The starting design is an 89-residue helical minibinder that rests its first two helices against a bacterial glutaredoxin family protein.

Target sequence: MRIRLPRRKPPRPEADPAAGPALTLYRRNGCSLCDQAELVIAPLAARLGFRIERIDIESDDGLLKRYMFEIPVVAYAGRDLLAWPFSEARLEDALHSAIASG

Starting binder: SEELERLLKLASEVNEYLQAAPVEPLRKALKKLVEAAPEEVEEIAEEIAELIDELMERDGNSEFYSKLKDIIKKIAKEIFKIFEKDKKQ

Predicted complex (target, then binder):
Amino acid sequence: MRIRLPRRKPPRPEADPAAGPALTLYRRNGCSLCDQAELVIAPLAARLGFRIERIDIESDDGLLKRYMFEIPVVAYAGRDLLAWPFSEARLEDALHSAIASG
Amino acid sequence: SEELERLLKLASEVNEYLQAAPVEPLRKALKKLVEAAPEEVEEIAEEIAELIDELMERDGNSEFYSKLKDIIKKIAKEIFKIFEKDKKQ
């Protein structure tokens, strides 16, 4: 992270994109199922204050092998939560369970 | 590469079939296929074909599963092409 605004005085919750909770979305370009999943994930993430960290599985052979037949997959804190398809409600339940366990 | 892009397109097609008939043993076998050494690819592809035959008997949708088997054969071919390219590296 680099300063997006001057840091001479502390602002409200800082603008570091790495700060705060994140949902990880394993996806790739040209994946229509991934686009559909985004429509479900985005409203939930916005409502709960989560960032969405999108990881392109084509960027790494290990990710390709792991996720080629699974994407889109949502993860939290380094653990896979759900593979598409899922509802917003199901994703929210899985996320709350993961937070409680961890 | 053209081979990887064809493989990913075929994988996307399979993933849509898996939404219609999600079968965890089939997903596991597909993951095994992608992780396989070159000498294992044909055997694992045959295991997948057998799983699809079992699903066809269970569900009775022969056109659906026959198309899925065709896609799996294409995936195995693309995986082999990728191995051939890697050997030249």

Along binder helix 1, L4, L7, L8, A11 and V14 cover a hydrophobic patch formed by target L64, M68 and F69. Binder L30 and V34 in helix 2, with I75 in helix 4, also surround the F69 ring. Binder S12, N15 and R27 supply hydrogen bonds, while E16 and Q19 touch target L33. All structures and outcomes here are computed, and none has been confirmed by experiment.

Each variant is built on and compared with the incumbent, the best design so far. Mutations always refer to the binder.

What does V14Y/Q19V/K31D do to the starting design?

Prediction: It is expected to hurt. Binder V14 lies against target F69 and Q19 against target L33, while K31 only grazes target K65 and R66. Tyrosine may be too large for the space beside F69, but the variant has no reliable placement, so the responsible mutation is unknown.

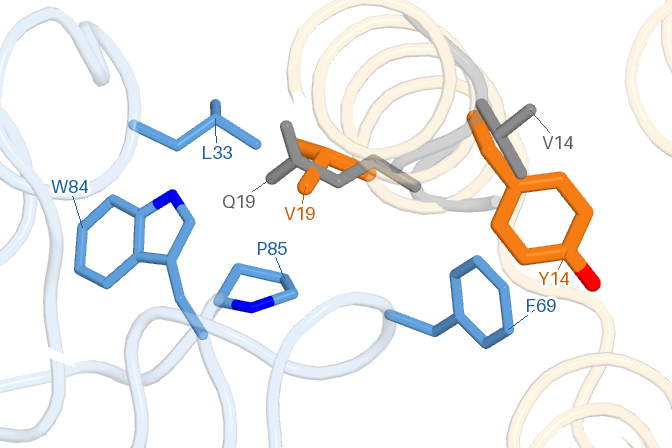
Q19V and V14Y near target L33 and F69, with old side chains gray, new ones orange and target residues blue. Here and below, any dashes link polar atoms that lie close in one sampled model; the discussion ignores those that don't recur across predictions.

How does L7I/L8Y/N15Y, with two new aromatic rings on helix 1, compare?

Prediction: Binding is predicted to weaken greatly. In the incumbent, both leucines touch target M68, and binder N15 hydrogen-bonds to that residue's backbone. The new contacts cannot be established, though two tyrosines could plausibly crowd this closely fitted face.

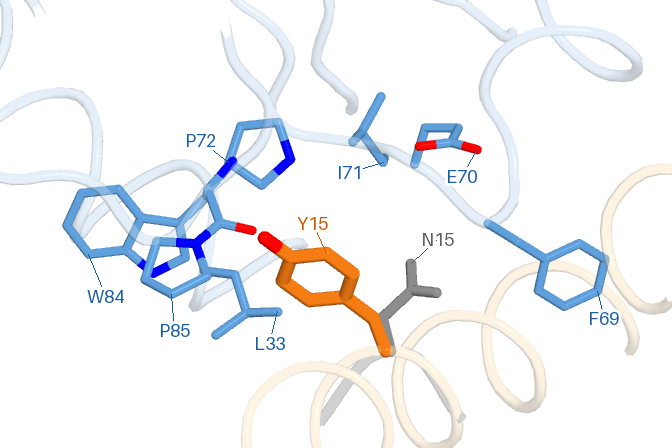
N15Y overlaid on the earlier pose, near target L33, F69, E70 and W84.

What follows from L4F/L8E/A11Y?

Prediction: The calculation strongly disfavors it and settles on no dependable pose. Binder L4 normally meets target L64, L8 reaches target R28, E58 and M68, and little A11 fits against target M68 and F69. Glutamate may be repelled by E58, and tyrosine may not fit where a methyl group sat.

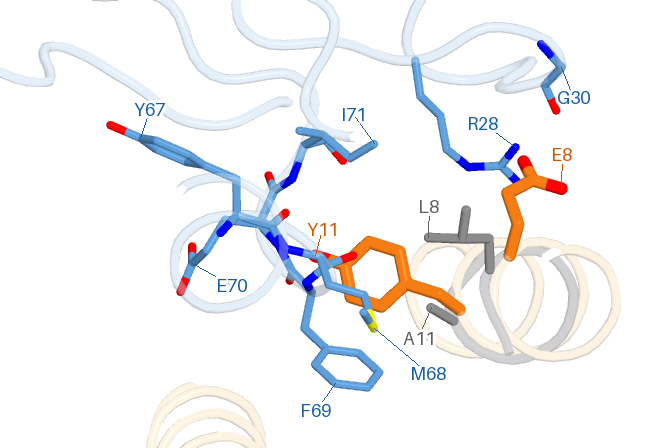
L8E and A11Y overlaid on the earlier pose, with target R28, M68 and F69.

Does E5D/N15E/E35A help or hurt?

Prediction: It is expected to hurt badly. E5D retains a negative charge at a position close to target E58, and binder E35 had only brushed target K65. N15E is the likelier culprit, since a carboxylate cannot donate a hydrogen bond to the target backbone as an amide can. Without a trustworthy pose, that remains an inference.

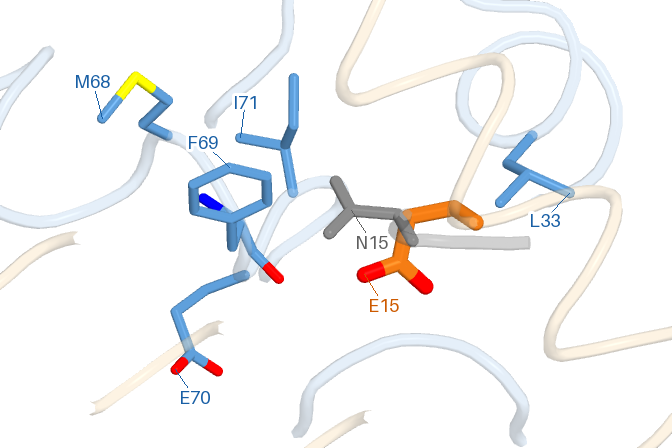
N15E beside target M68, F69 and E70.

What if the same glutamate comes in different company, as V14T/N15E/K31H?

Prediction: This too is predicted to impair binding severely, leaving the binder's position uncertain. Threonine adds a hydroxyl where valine offered only hydrocarbon to target F69. The repeated loss adds to the suspicion around N15E, although neither variant tests it alone.

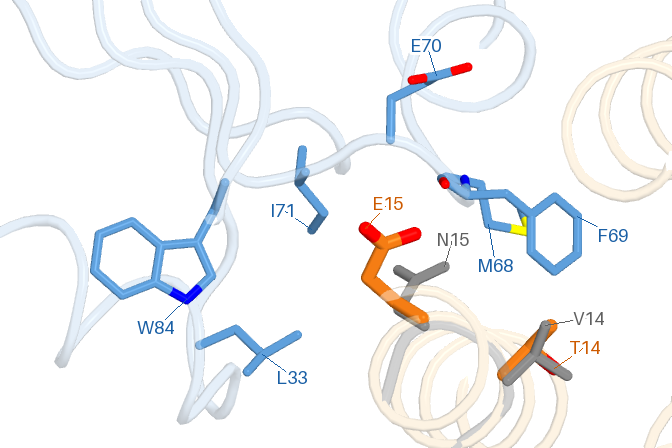
N15E and V14T overlaid on the earlier pose, near target M68 and F69.

How does the binder respond to S12D/D59S/G60S?

Prediction: Binding is predicted to strengthen greatly, and all three mutations pass into the new incumbent. On helix 1, the hydrogen bond from S12 to target R28 becomes a salt bridge from D12. Aspartate suits arginine because it accepts hydrogen bonds while offering the opposite charge. Binder loop positions 59 and 60 make no lasting target contact before or after, so the salt bridge is the likeliest explanation, though the loop may contribute indirectly.

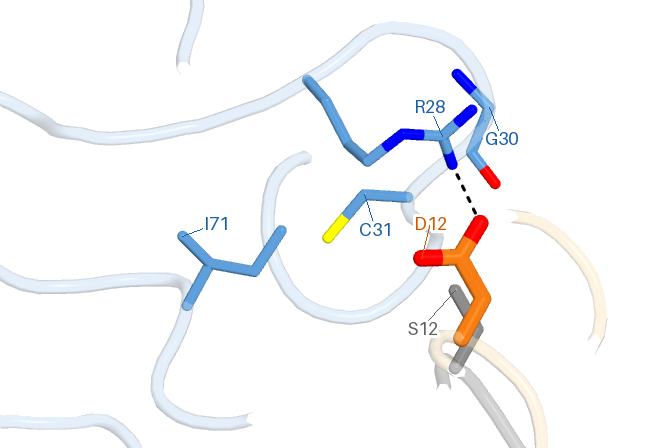
S12D with target R28, G30, C31 and I71.

Where does D12K/N15V/Q19Y take this incumbent?

Prediction: The variant is heavily disfavored by the calculation. Lysine puts a positive charge where aspartate paired with target R28, and valine cannot make the side-chain hydrogen bond of binder N15. Binder Q19, which in this incumbent touches target P85, also becomes bulkier. No clear pose emerges, but losing both polar links could explain the result.

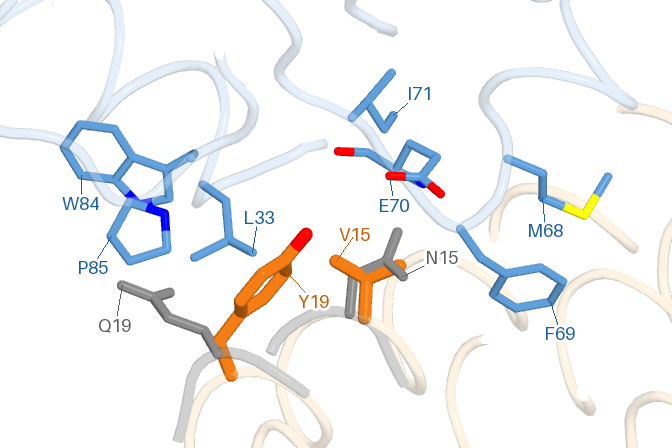
Q19Y and N15V overlaid on the earlier pose, with target L33, M68, F69 and P85.

What is the effect of Q19N/V23A/K28R?

Prediction: It is predicted to improve binding, and the variant becomes the incumbent. The shorter amide at binder position 19 rests on target L33, whereas glutamine lay against target P85. Binder positions 23, in a loop, and 28, in helix 2, have no steady contact with the target in either form. Asparagine may fit this edge of the site better, but its contribution is not isolated.

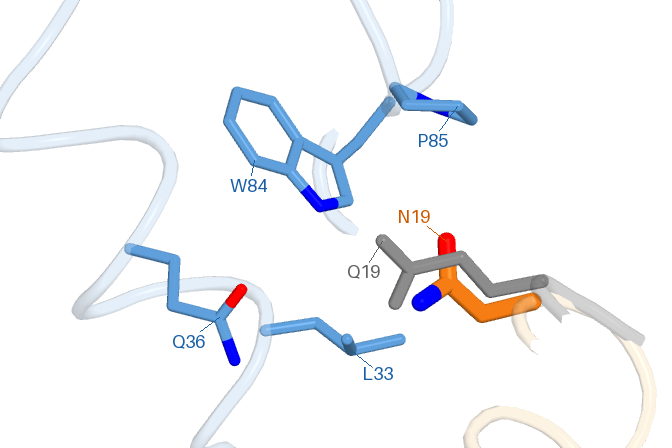
Q19N among target L33, Q36, W84 and P85.

How does L4R/P25E/Y65F fare?

Prediction: It is expected to hurt considerably. Binder R4 gains a salt bridge to target D61 but gives up leucine's packing against target L64. An exposed ion pair may be poor compensation for a hydrophobic contact. The other mutations, in helices 2 and 4, make no persistent target contact but could affect the binder's fold.

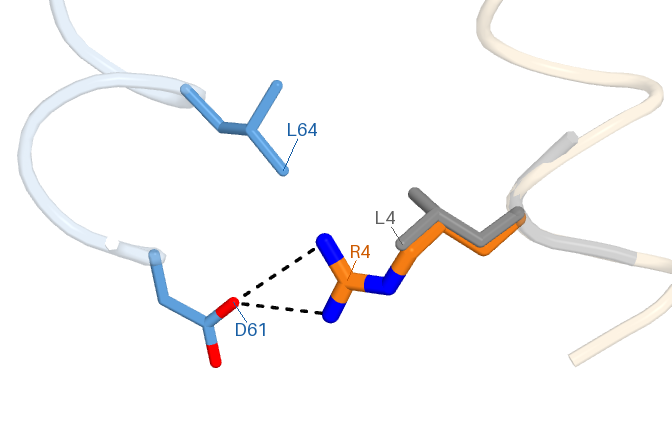
L4R beside target D61 and L64.

What happens with L8F/A11E/N19R, all on helix 1?

Prediction: Binding is predicted to weaken sharply, and the binder cannot be placed with confidence. A11E introduces a charge where alanine nestled against target M68 and F69, probably a costly place to shed water. The larger residues at binder positions 8 and 19 might also disturb packing on target L64 and L33, respectively.

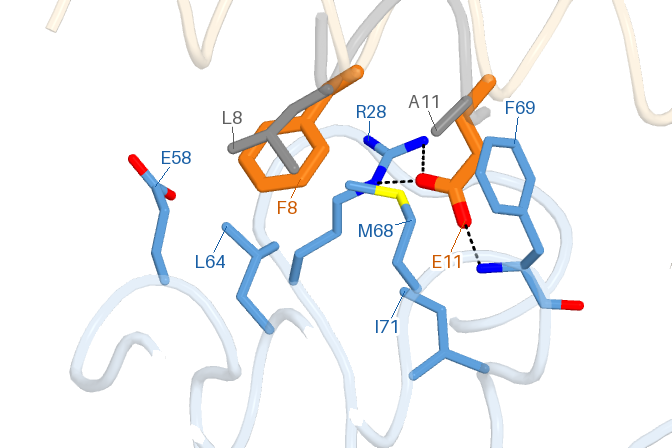
L8F and A11E with target R28, L64, M68 and F69.

Which way does L7S/N15K/R27H move the design?

Prediction: The calculation disfavors it. Binder S7 hardly reaches target M68, and the hydrogen bonds from binder N15 and R27 to the backbone of target M68 and F69 disappear. Instead, K15 touches target L33 and bonds to the backbone of target E70 and W84, while H27 bonds to E70.

Elsewhere, binder I79 and F83 gain contacts with target M68 and K65, but binder N19 leaves L33 and binder D86 approaches the like-charged target D61. The new interactions apparently fall short of replacing the old.

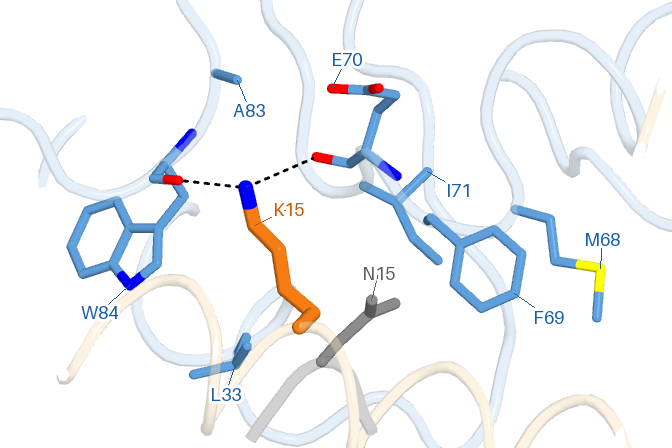
N15K with target L33, M68, E70 and W84.

What comes of L4R/L8Q/R27Y?

Prediction: It is predicted to impair binding greatly. Both binder leucines that cover target L64 become polar, and the arginine that bonds to the backbone of target F69 is replaced. The complex is too uncertain to show new contacts, but the result fits the earlier hint that position 4 prefers a hydrophobic residue.

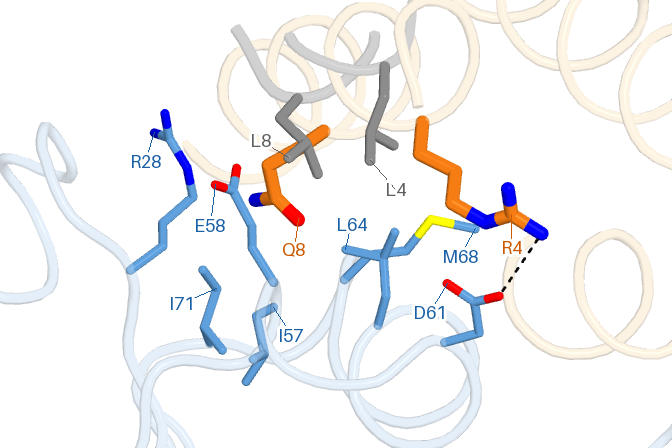
L8Q and L4R near target R28, D61, L64 and M68.

Is the more hydrophobic helix of L7F/D12L/N15M a gain or a loss?

Prediction: The change is expected to hurt a great deal, and it yields no credible pose. Leucine cannot form the salt bridge to target R28, methionine cannot reproduce the amide's bond to the target M68 backbone, and phenylalanine adds bulk beside M68. Extra hydrophobic surface seems a poor substitute for matched polar groups.

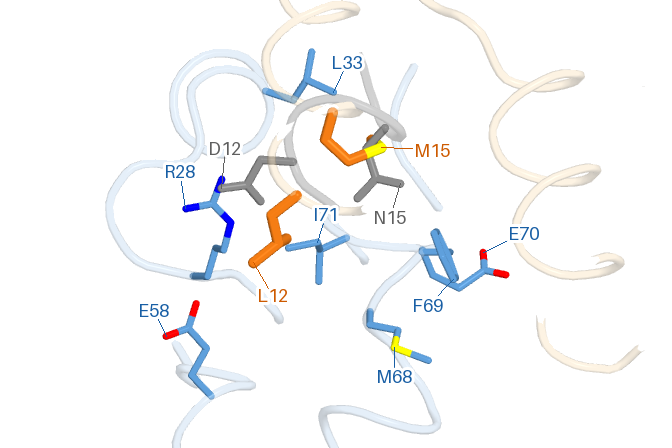
N15M and D12L with target R28, M68 and F69.

What about L7I/L30I/V34E, spread across the first two helices?

Prediction: The calculation disfavors it by a wide margin. Binder I7 still touches target M68, but I30 loses leucine's contact with target F69. Binder E34 keeps touching F69, yet leaves target K65 and lies against the negatively charged target E70. The backbone hydrogen bond made by binder R27 also goes. Charge repulsion and a looser fit around the ring probably both matter.

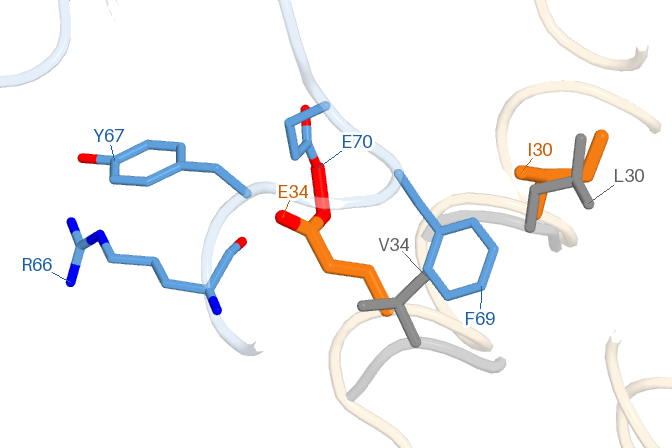
V34E and L30I near target F69 and E70, with the old binder overlaid on the new pose.

What do the smaller side chains of L7G/E16D/N19G bring?

Prediction: They are predicted to weaken binding substantially. Binder G7 loses target M68, and G19 leaves target L33 and merely skims target P85, although D16 still touches L33. The binder shifts, bringing its D12 against target C31 and its F83 against target L64 and K65. Glycine removes packing surface and tends to destabilize helices, which may outweigh those gains.

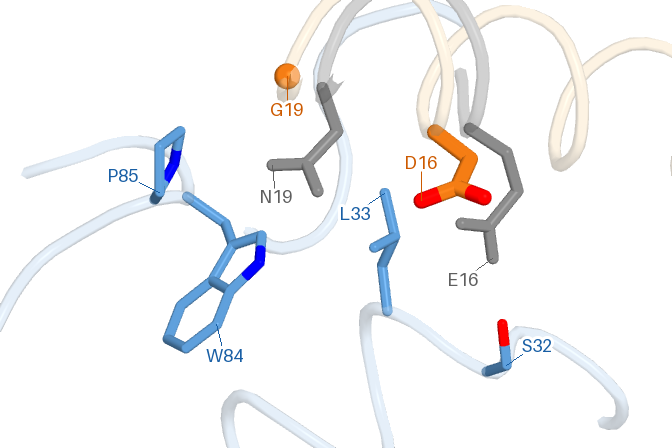
N19G and E16D with target S32, L33, W84 and P85.

How does L8V/D12H/R27K measure up?

Prediction: It is expected to hurt markedly. Valine has less reach than binder L8, which spans target R28, E58, L64 and M68. Histidine lacks the negative charge that pairs with target R28, and lysine may not reproduce arginine's bond to the target F69 backbone. With no reliable arrangement to inspect, these causes cannot be separated.

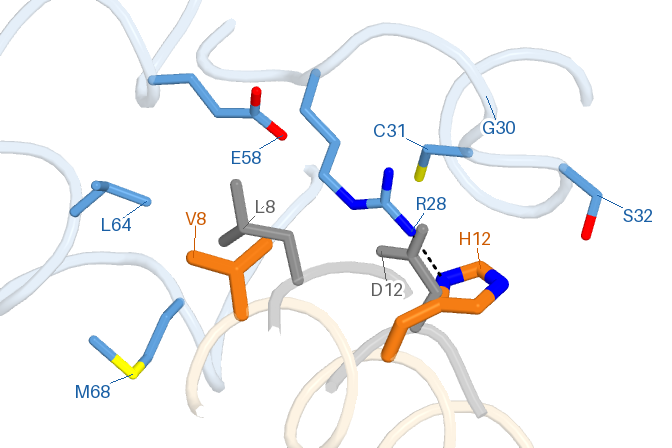
L8V and D12H near target R28, E58, L64 and M68.

What results from D12L/L30V/K31R?

Prediction: Binding is predicted to be much weaker, and the pose is unresolved. In the incumbent, binder D12 and K31 form salt bridges with target R28 and E70, and binder L30 touches target F69. Arginine preserves the charge at position 31, so the missing aspartate and the shorter side chain at 30 are the more plausible causes.

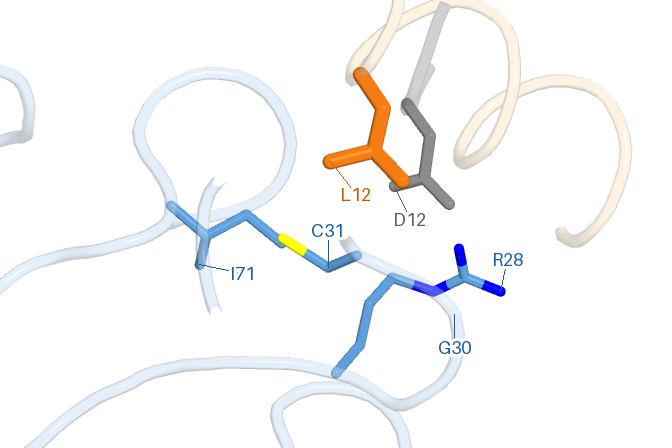
D12L with target R28, G30, C31 and I71.

The best design overall carries S12D/Q19N/V23A/K28R/D59S/G60S. It is strongly favored over the start by the calculation, and its interface is predicted with confidence.

Final binder: SEELERLLKLADEVNEYLNAAPAEPLRRALKKLVEAAPEEVEEIAEEIAELIDELMERSSNSEFYSKLKDIIKKIAKEIFKIFEKDKKQ

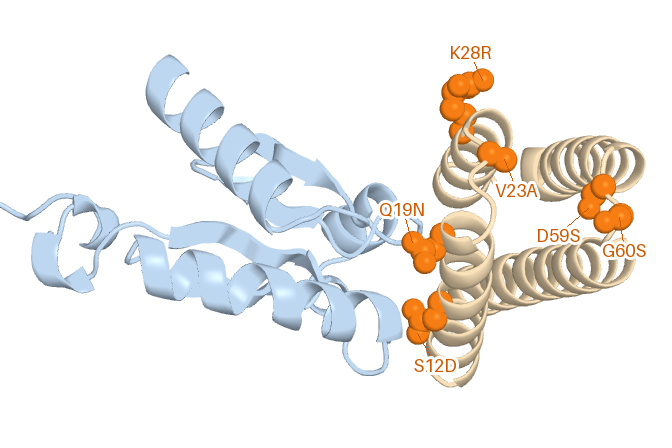
The final complex, with the target pale blue, the binder pale orange and side chains that differ from the start as orange spheres.

Against this target, the predictions favor a close hydrophobic fit over target L64, M68 and F69. The binder provides it with leucines at 4, 7, 8 and 30, a small alanine at 11, valines at 14 and 34, and isoleucine at 75.

Around that core, they favor matched polar groups. Binder D12 pairs with target R28, the contact change that accompanies the largest predicted gain. Binder N15 and R27 bond to the backbone of target M68 and F69. In the final model, binder E5 also pairs with target R28 and K31 with target E70, while binder E16 and N19 rest on target L33.

The predictions argue against bulky or charged residues at binder position 11, polar or much smaller replacements for the core leucines, an acid at 34 beside target E70, and giving up D12, N15 or R27. Because every variant changes several residues at once, these preferences for single positions remain inferences.